Side-chain edits in a nanobody directed at Gsl4224

A surface that mixes carboxylates with nonpolar side chains sets a binder two tasks. It must cover the nonpolar groups, and it must replace the hydrogen bonds that the acids lose when water is displaced. The Gsl4224 protein from Gloeobacter presents such a surface, spread over loop and helical segments. All structures and all changes in binding described here are computed, not measured.

The target sequence, which may be one domain of the protein, is: MTVTLQKVETEIIEILMEMTADWDLDVEQIQPQTSLVEELEFASIDYVHLVVEIEEHFQRKLDFSELILRDGKYVSDISVQELVNFVTRKLNQD

The starting nanobody is: QVQLQESGGGLVQAGGSLRLSCAASGNTSGLYRMGWYRQAPGKEREFVAAIGRKGSPYYADSVKGRFTISRDNAKNTVYLQMNSLKPEDTAVYYCASINKPYWGQGTQVTVSS

Predicted complex (target, then binder):
């Protein structure tokens, strides 16, 4: 599968908007620089939920442990851009 | 700073129902997402359900369709309606704030066959 960064970005932002619709966040728009923990207030369960939503949307297993885990623990934070870059790279691999 | 009090646990036959309540008090201004976890004997604590400020729920697969989470913001109270209970639902149920990890003391739910 070959996809552009822009297509992945659009779809990832839509998933994040749906997940957070009822979270009463101060963020007006989700943008590439938006942080998942600091700005979107992700807890650890939200990473699990996000992985499921992304993999169901694209119909691919993407091995998110490379992005969200370090030494078996969740990383402190990631940006939307880091997420989009990871997903785009994985979707364009065999 | 924040107190979470669970109630409504007890003993129930398989196929039965229970309704858990979680009342929040203290400085509740940052408690937007609330939820429930449970811990069975010898197991790690696991996620059950969460609810956002406007009432959007999210459920673990193991309870989807059987449990319903709801909230009453005027009372700072979150509810877990548990229907079609199974023995594997037996656990201590903890109320929690999802974003800021405040926990209640837990309430025992026991489902007999």
């Amino acid at each position: 599968m070959t996809v552009t960064l822009q297509k992945v970005e659009t779809e990832i932002i839509e998933i994040l908007m749906e997940m957070t619709a009822d979270w009463d966040l101060d963020v007006e728009q989700i943008q590439p620089q938006t942080s998942l923990v600091e700005e979107l207030e992700f807890a650890s369960i939200d990473y699990v939920h996000l992985v499921v939503e992304i993999e169901e949307h694209f119909q691919r297993k993407l091995d998110f442990s490379e992005l969200i885990l370090r030494d078996g623990k969740y990383v402190s934070d990631i940006s939307v851009q880091e997420l989009v870059n990871f997903v785009t790279r994985k979707l364009n691999q065999d | 700073q924040v107190q979470l009090q669970e109630s409504g646990g007890g003993l129930v036959q398989a196929g039965g129902s229970l309704r858990l309540s979680c009342a929040a008090s203290g400085n509740t201004s940052g408690l937007y997402r609330m939820g429930w976890y449970r811990q069975a004997p010898g197991k790690e604590r696991e996620f059950v359900a969460a609810i956002g400020r406007k009432g959007s729920p999210y459920y673990a697969d193991s309870v989807k369709g059987r449990f319903t989470i709801s909230r009453d913001n005027a009372k700072n109270t979150v509810y877990l309606q548990m229907n079609s209970l199974k023995p594997e639902d037996t656990a201590v149920y903890y109320c929690a704030s999802i974003n800021k990890p405040y926990w209640g003391q837990g309430t025992q739910v026991t489902v007999s066959s």

Residues are numbered sequentially along each chain, not by an antibody scheme. Each mutant is made from, and compared with, the reference, meaning the best design up to that point. The starting nanobody is the first reference. It cannot be placed reliably on the target, so its contacts are unknown.

The first mutant combines G52R and G55S in the nanobody's CDR2 loop, where neither glycine has an assignable partner. The result is a worse predicted binder, and its placement is also uncertain. Both edits add side chains where there were none and may restrict the loop, but their effects cannot be separated.

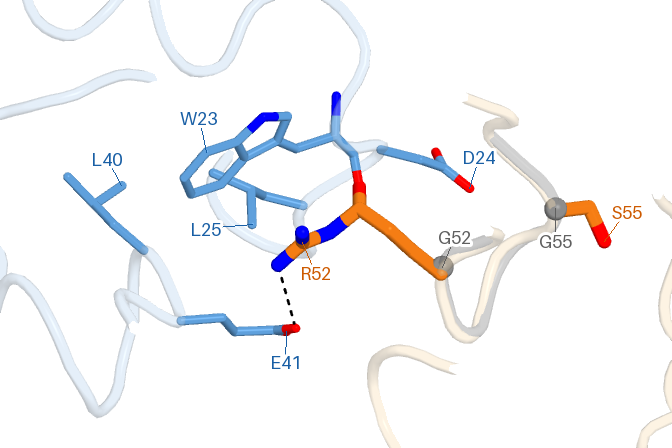
G52R and G55S near target Trp23, Asp24 and Glu41, with the old binder laid onto the new pose, old side chains in gray, new ones in orange and target residues in blue. These views use one predicted model apiece and draw its polar contacts as dashes; the text goes by what most predictions agree on, which may be fewer bonds.

G52N changes only the first of these glycines, whose surroundings are undefined. The variant is dropped, as it is predicted to bind worse. No dependable contacts emerge for the asparagine. Even a modest polar side chain may be too much for this position.

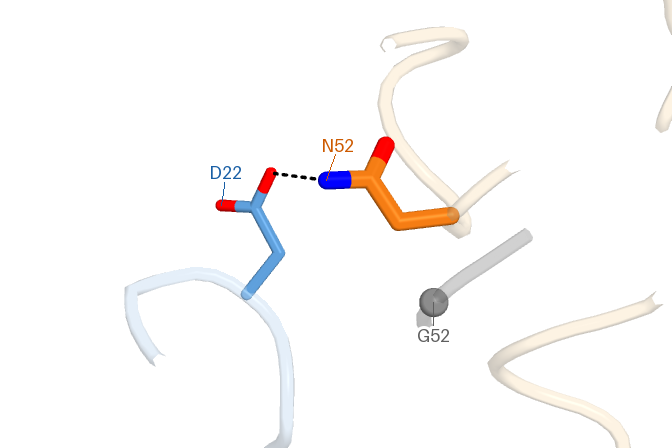
G52N beside target Asp22.

G55L puts a branched hydrocarbon in place of the other glycine, also without known contacts. Predicted binding suffers, and the complex remains ill defined. Glycine can adopt backbone angles that are costly for leucine, which could matter in a tight turn.

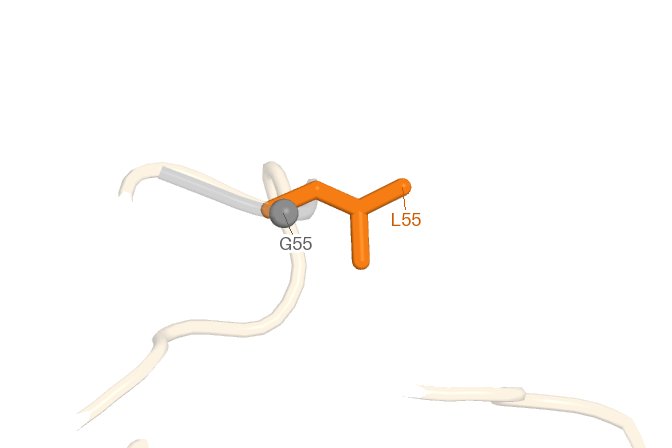
G55L, with the old binder laid onto the new pose and no target residue close enough to draw.

K54W exchanges a flexible CDR2 lysine, with no established partner, for a large aromatic ring. This sequence is expected to bind more loosely. The tryptophan finds no reliable place on the target, so lost charge and added bulk are both possible causes.

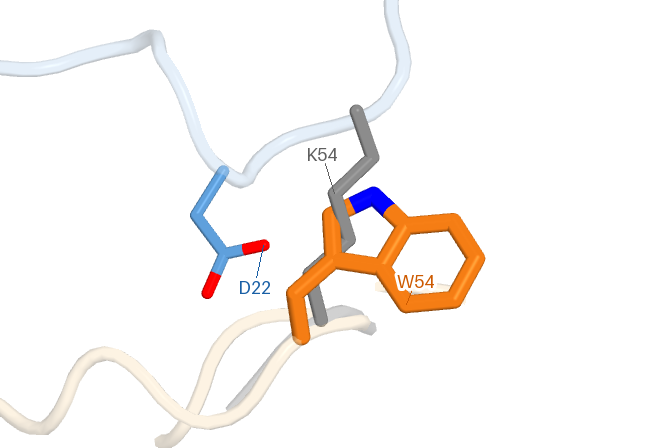
K54W beside target Asp22.

K54V is paired with N99D in CDR3, at two positions whose contacts are unresolved. The pair gives a weaker binder in the prediction, again without a settled orientation. Removing a cation and adding an anion could be unfavorable near an acidic target, although neither edit can be blamed individually.

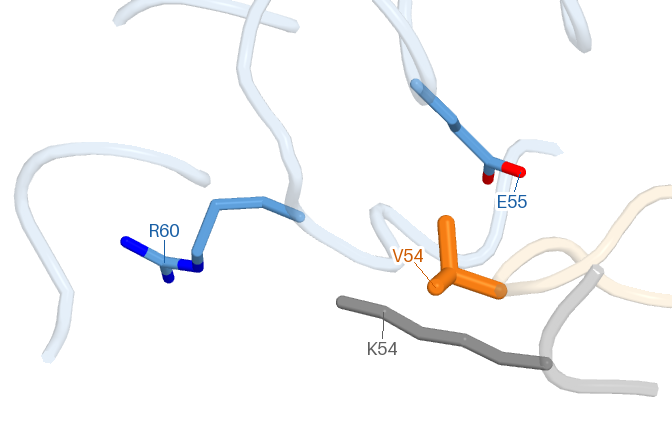
K54V near target Glu55 and Arg60, with the old binder laid onto the new pose.

Y58Q replaces a CDR2 tyrosine, whose partners cannot yet be identified, with a flexible amide. The variant is set aside for poorer computed binding. Its contacts are equally unclear. Glutamine can still form hydrogen bonds, so the missing feature may be the flat aromatic surface.

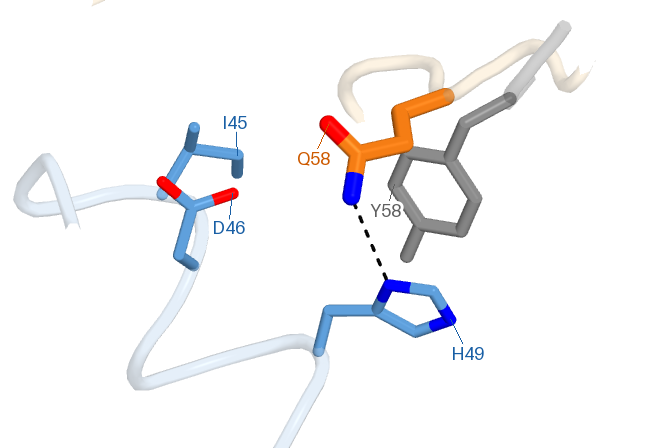
Y58Q near target Ile45, Asp46 and His49.

I98V removes a single methylene from a CDR3 side chain of unknown contacts. Modelled binding declines. The mutant has no trustworthy position on the target, and the structure offers no explanation. If this residue supplies nonpolar contact, valine may simply have too little reach.

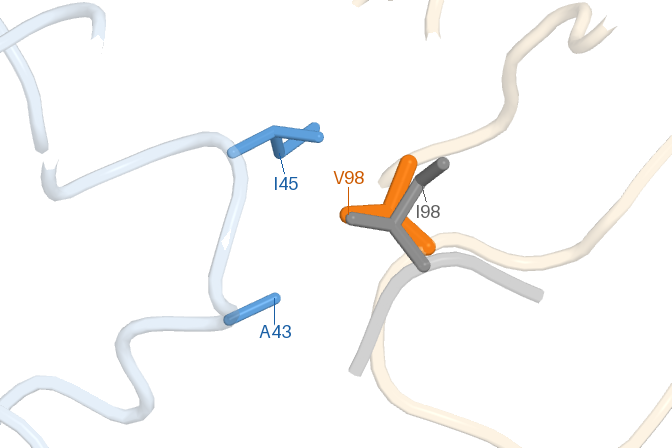
I98V near target Ala43 and Ile45.

Y58N tests a shorter amide in place of the same unassigned tyrosine. The sequence is predicted to hold the target less tightly, and its docking stays uncertain. Two amides of different lengths now give the same direction of change, which suggests that polarity does not substitute for the ring.

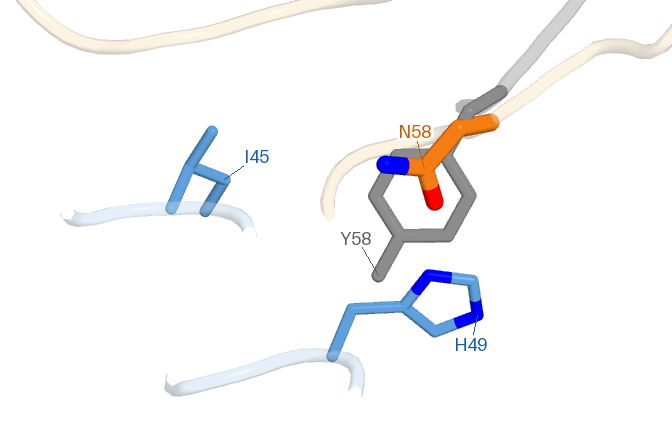
Y58N near target Ile45 and His49.

G55V and S56T introduce adjacent beta-branched residues into CDR2, replacing a glycine and a serine with no defined partners. The outcome is a poorer predicted binder, with no contacts that can be trusted. Branching next to the backbone may constrain the turn, but the share of each edit is unknown.

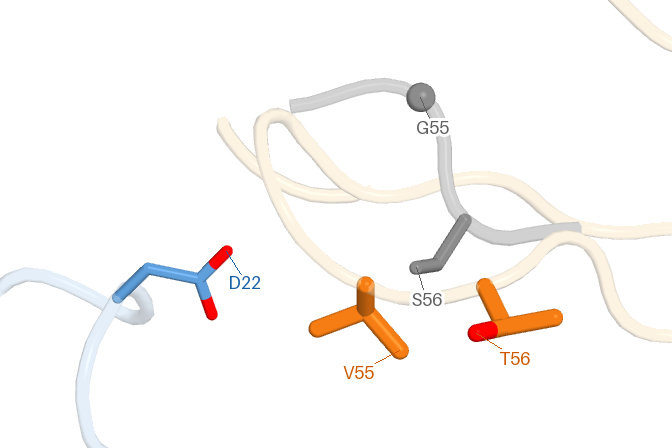
G55V and S56T beside target Asp22, with the old binder laid onto the new pose.

G55R places a long cationic side chain at nanobody Gly55, still without a known partner. The variant is discarded because it is expected to bind worse. No reliable salt bridge appears. Any attraction to the target's acids apparently fails to offset the loss of glycine.

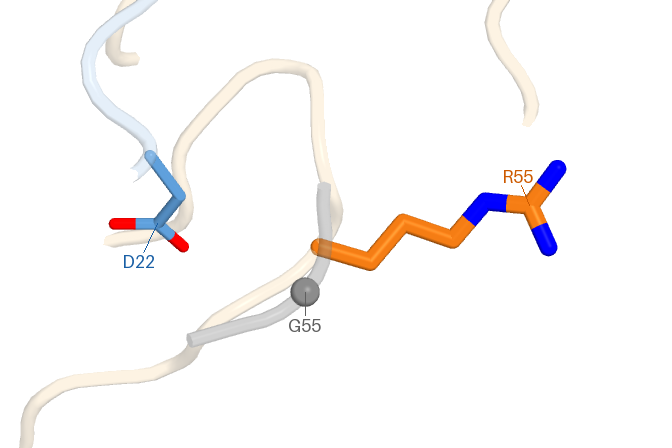
G55R beside target Asp22.

Y58A cuts the tyrosine, whose contacts remain undefined, back to a methyl group. Binding deteriorates in the model, and the orientation is unresolved. A small nonpolar residue thus joins both amides in falling short of tyrosine, consistent with a role for the ring.

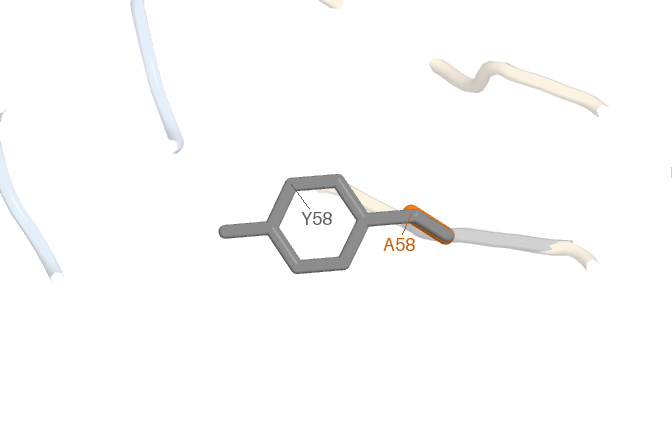
Y58A, with the old binder laid onto the new pose and no target residue near enough to show.

G55K offers a different cation at the same unplaced glycine. This sequence has a looser predicted grip, and no firm contacts can be read. Leucine, arginine and lysine have each been unfavorable here as single edits, so the preference probably concerns backbone freedom or space more than charge.

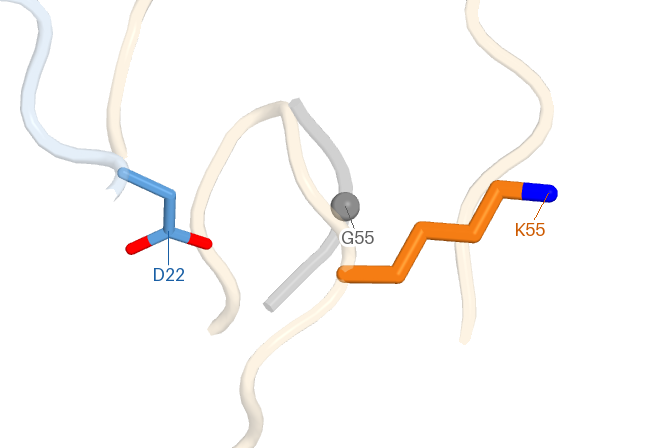
G55K beside target Asp22.

Y32S replaces a CDR1 tyrosine, with no assignable contacts, by a small hydroxyl side chain. The mutant is a better predicted binder and becomes the reference. The nanobody can now be placed on the target, with its Ser32 hydrogen-bonded to the backbone of target Trp23. The rigid tyrosine ring may have obstructed the approach to this loop, whose exposed backbone suits a polar partner.

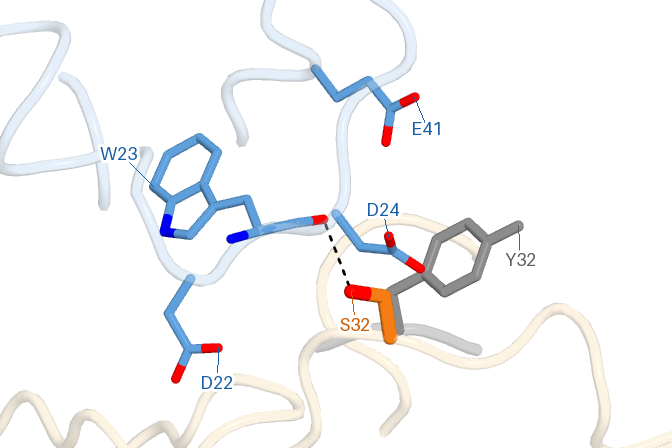
Y32S among target Asp22, Trp23, Asp24 and Glu41.

K54Q and K100D are made together on the new reference. Nanobody Lys54 rests against target Asp22 and hydrogen-bonds to it through its own backbone, while Lys100 in CDR3 has no persistent partner. The variant is kept, with both edits, because it is predicted to bind better. Gln54 preserves both contacts, Asp100 also lacks a lasting partner, and nanobody Ile98 now lies against target Ile45.

The direct contacts of the edited residues do not explain the gain, and neither edit can take the credit alone. A shift in CDR3 that brings the two isoleucines together is one possibility. The pair makes the nanobody more negative, so overall charge complementarity is evidently a poor guide.

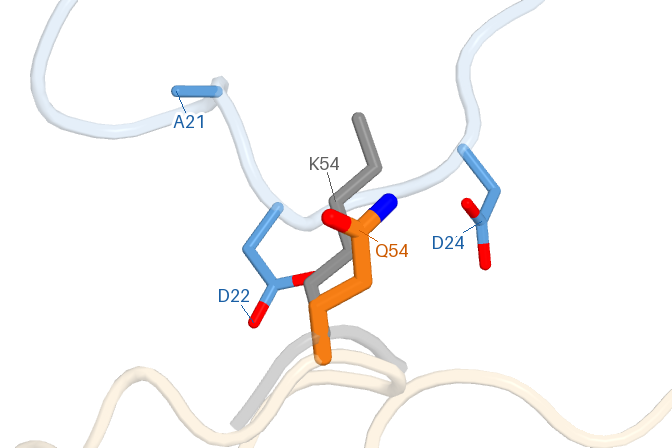
K54Q near target Ala21, Asp22 and Asp24.

S32K returns to CDR1, where the reference's serine hydrogen-bonds to the backbone of target Trp23 and also to Asp24. Predicted binding improves, and the edit is carried forward. Lys32 gives up the bond to Trp23, but hydrogen-bonds to the backbone of Asp24, lies along that residue and forms a salt bridge with target Glu41. Its slender, flexible chain probably fits where a ring does not, while reaching an acid too distant for serine.

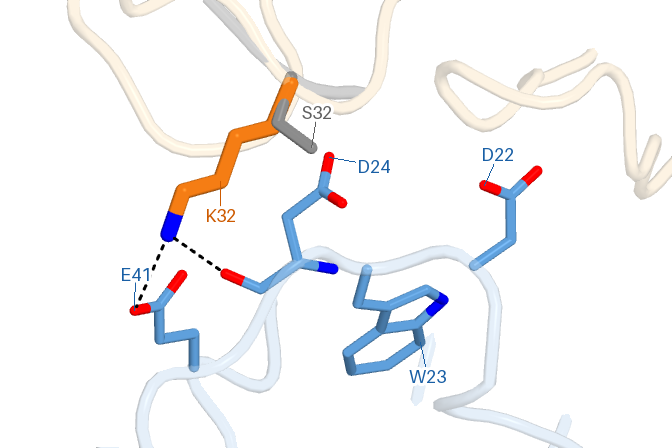
S32K among target Asp22, Trp23, Asp24 and Glu41.

G52S adds a small hydroxyl side chain to a nanobody glycine that only grazes target Asp22. The sequence is computed to bind less tightly and is not retained. Ser52 does form a hydrogen bond to Asp22, and nanobody Gln54 gains one to target Asp24. However, the backbones of nanobody Gln54, Gly55 and Ser56 all lose their hydrogen bonds to Asp22.

The CDR2 turn appears to cradle this carboxylate with its main chain, and a side chain at position 52 probably disturbs the fit. That reading also suits the earlier asparagine and arginine mutants, although their structures are too uncertain to confirm it.

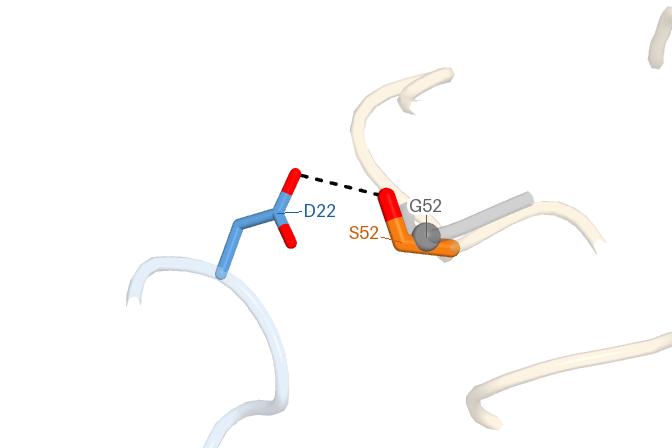
G52S beside target Asp22.

R33K exchanges one cation for another in CDR1, where the reference's arginine lies against target Trp23 and forms a salt bridge with target Asp46. The result is a far worse predicted binder, which can no longer be docked reliably, and the edit is rejected. Charge alone seems insufficient. Arginine's flat guanidinium group can lie on an aromatic ring while donating hydrogen bonds to a carboxylate, a combination that lysine's shorter, amine-tipped chain reproduces poorly.

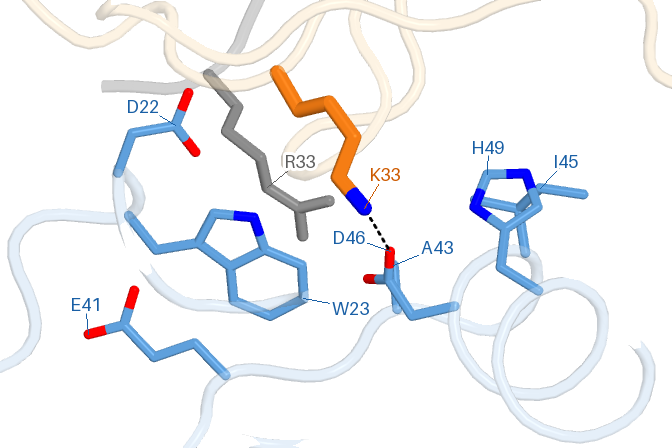
R33K with surrounding target residues, including Trp23, Glu41, Ile45 and Asp46.

The best design overall is the reference established by S32K, which differs from the start by Y32K, K54Q and K100D. It is predicted to bind far better than the starting nanobody, and its modelled interface carries moderate confidence.

Its sequence is: QVQLQESGGGLVQAGGSLRLSCAASGNTSGLKRMGWYRQAPGKEREFVAAIGRQGSPYYADSVKGRFTISRDNAKNTVYLQMNSLKPEDTAVYYCASINDPYWGQGTQVTVSS

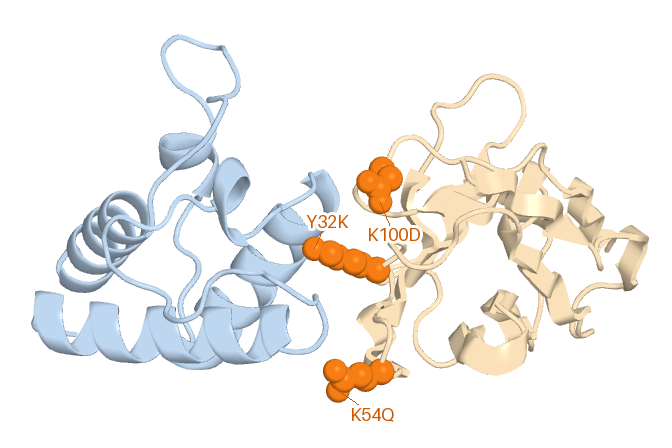
The whole final complex, with the target in pale blue, the nanobody in pale orange and the side chains that differ from the start as orange spheres.

Against this target, the predictions favor a binder that meets each acid with suitably placed polar groups. Target Asp22 receives hydrogen bonds from the backbone of nanobody residues 53 to 56 and from the Ser56 side chain, in a turn that does best with glycine at 52 and 55. Glutamine is accommodated at 54. Nanobody Arg53 pairs with target Asp24, and a long, flexible lysine at 32 reaches target Glu41, whose backbone also bonds to nanobody Asn99. Position 33 calls for arginine, which engages target Trp23 and Asp46 together.

On the helical side, the models favor nonpolar and aromatic cover. Nanobody Ile98 and framework Phe47 meet target Ile45, and nanobody Tyr58 lies against target His49, although Phe47, like Arg53, is untested by any edit. The changes to avoid are a tyrosine ring at 32, lysine at 33, side chains at 52 or 55, tryptophan at 54, and smaller residues at 58 or 98. Several of these preferences come from mutants with unresolved structures and are correspondingly tentative. Where contacts can be read, the predictions reward a positive charge that reaches a particular acid and disfavor a new hydrogen bond that displaces an existing backbone network.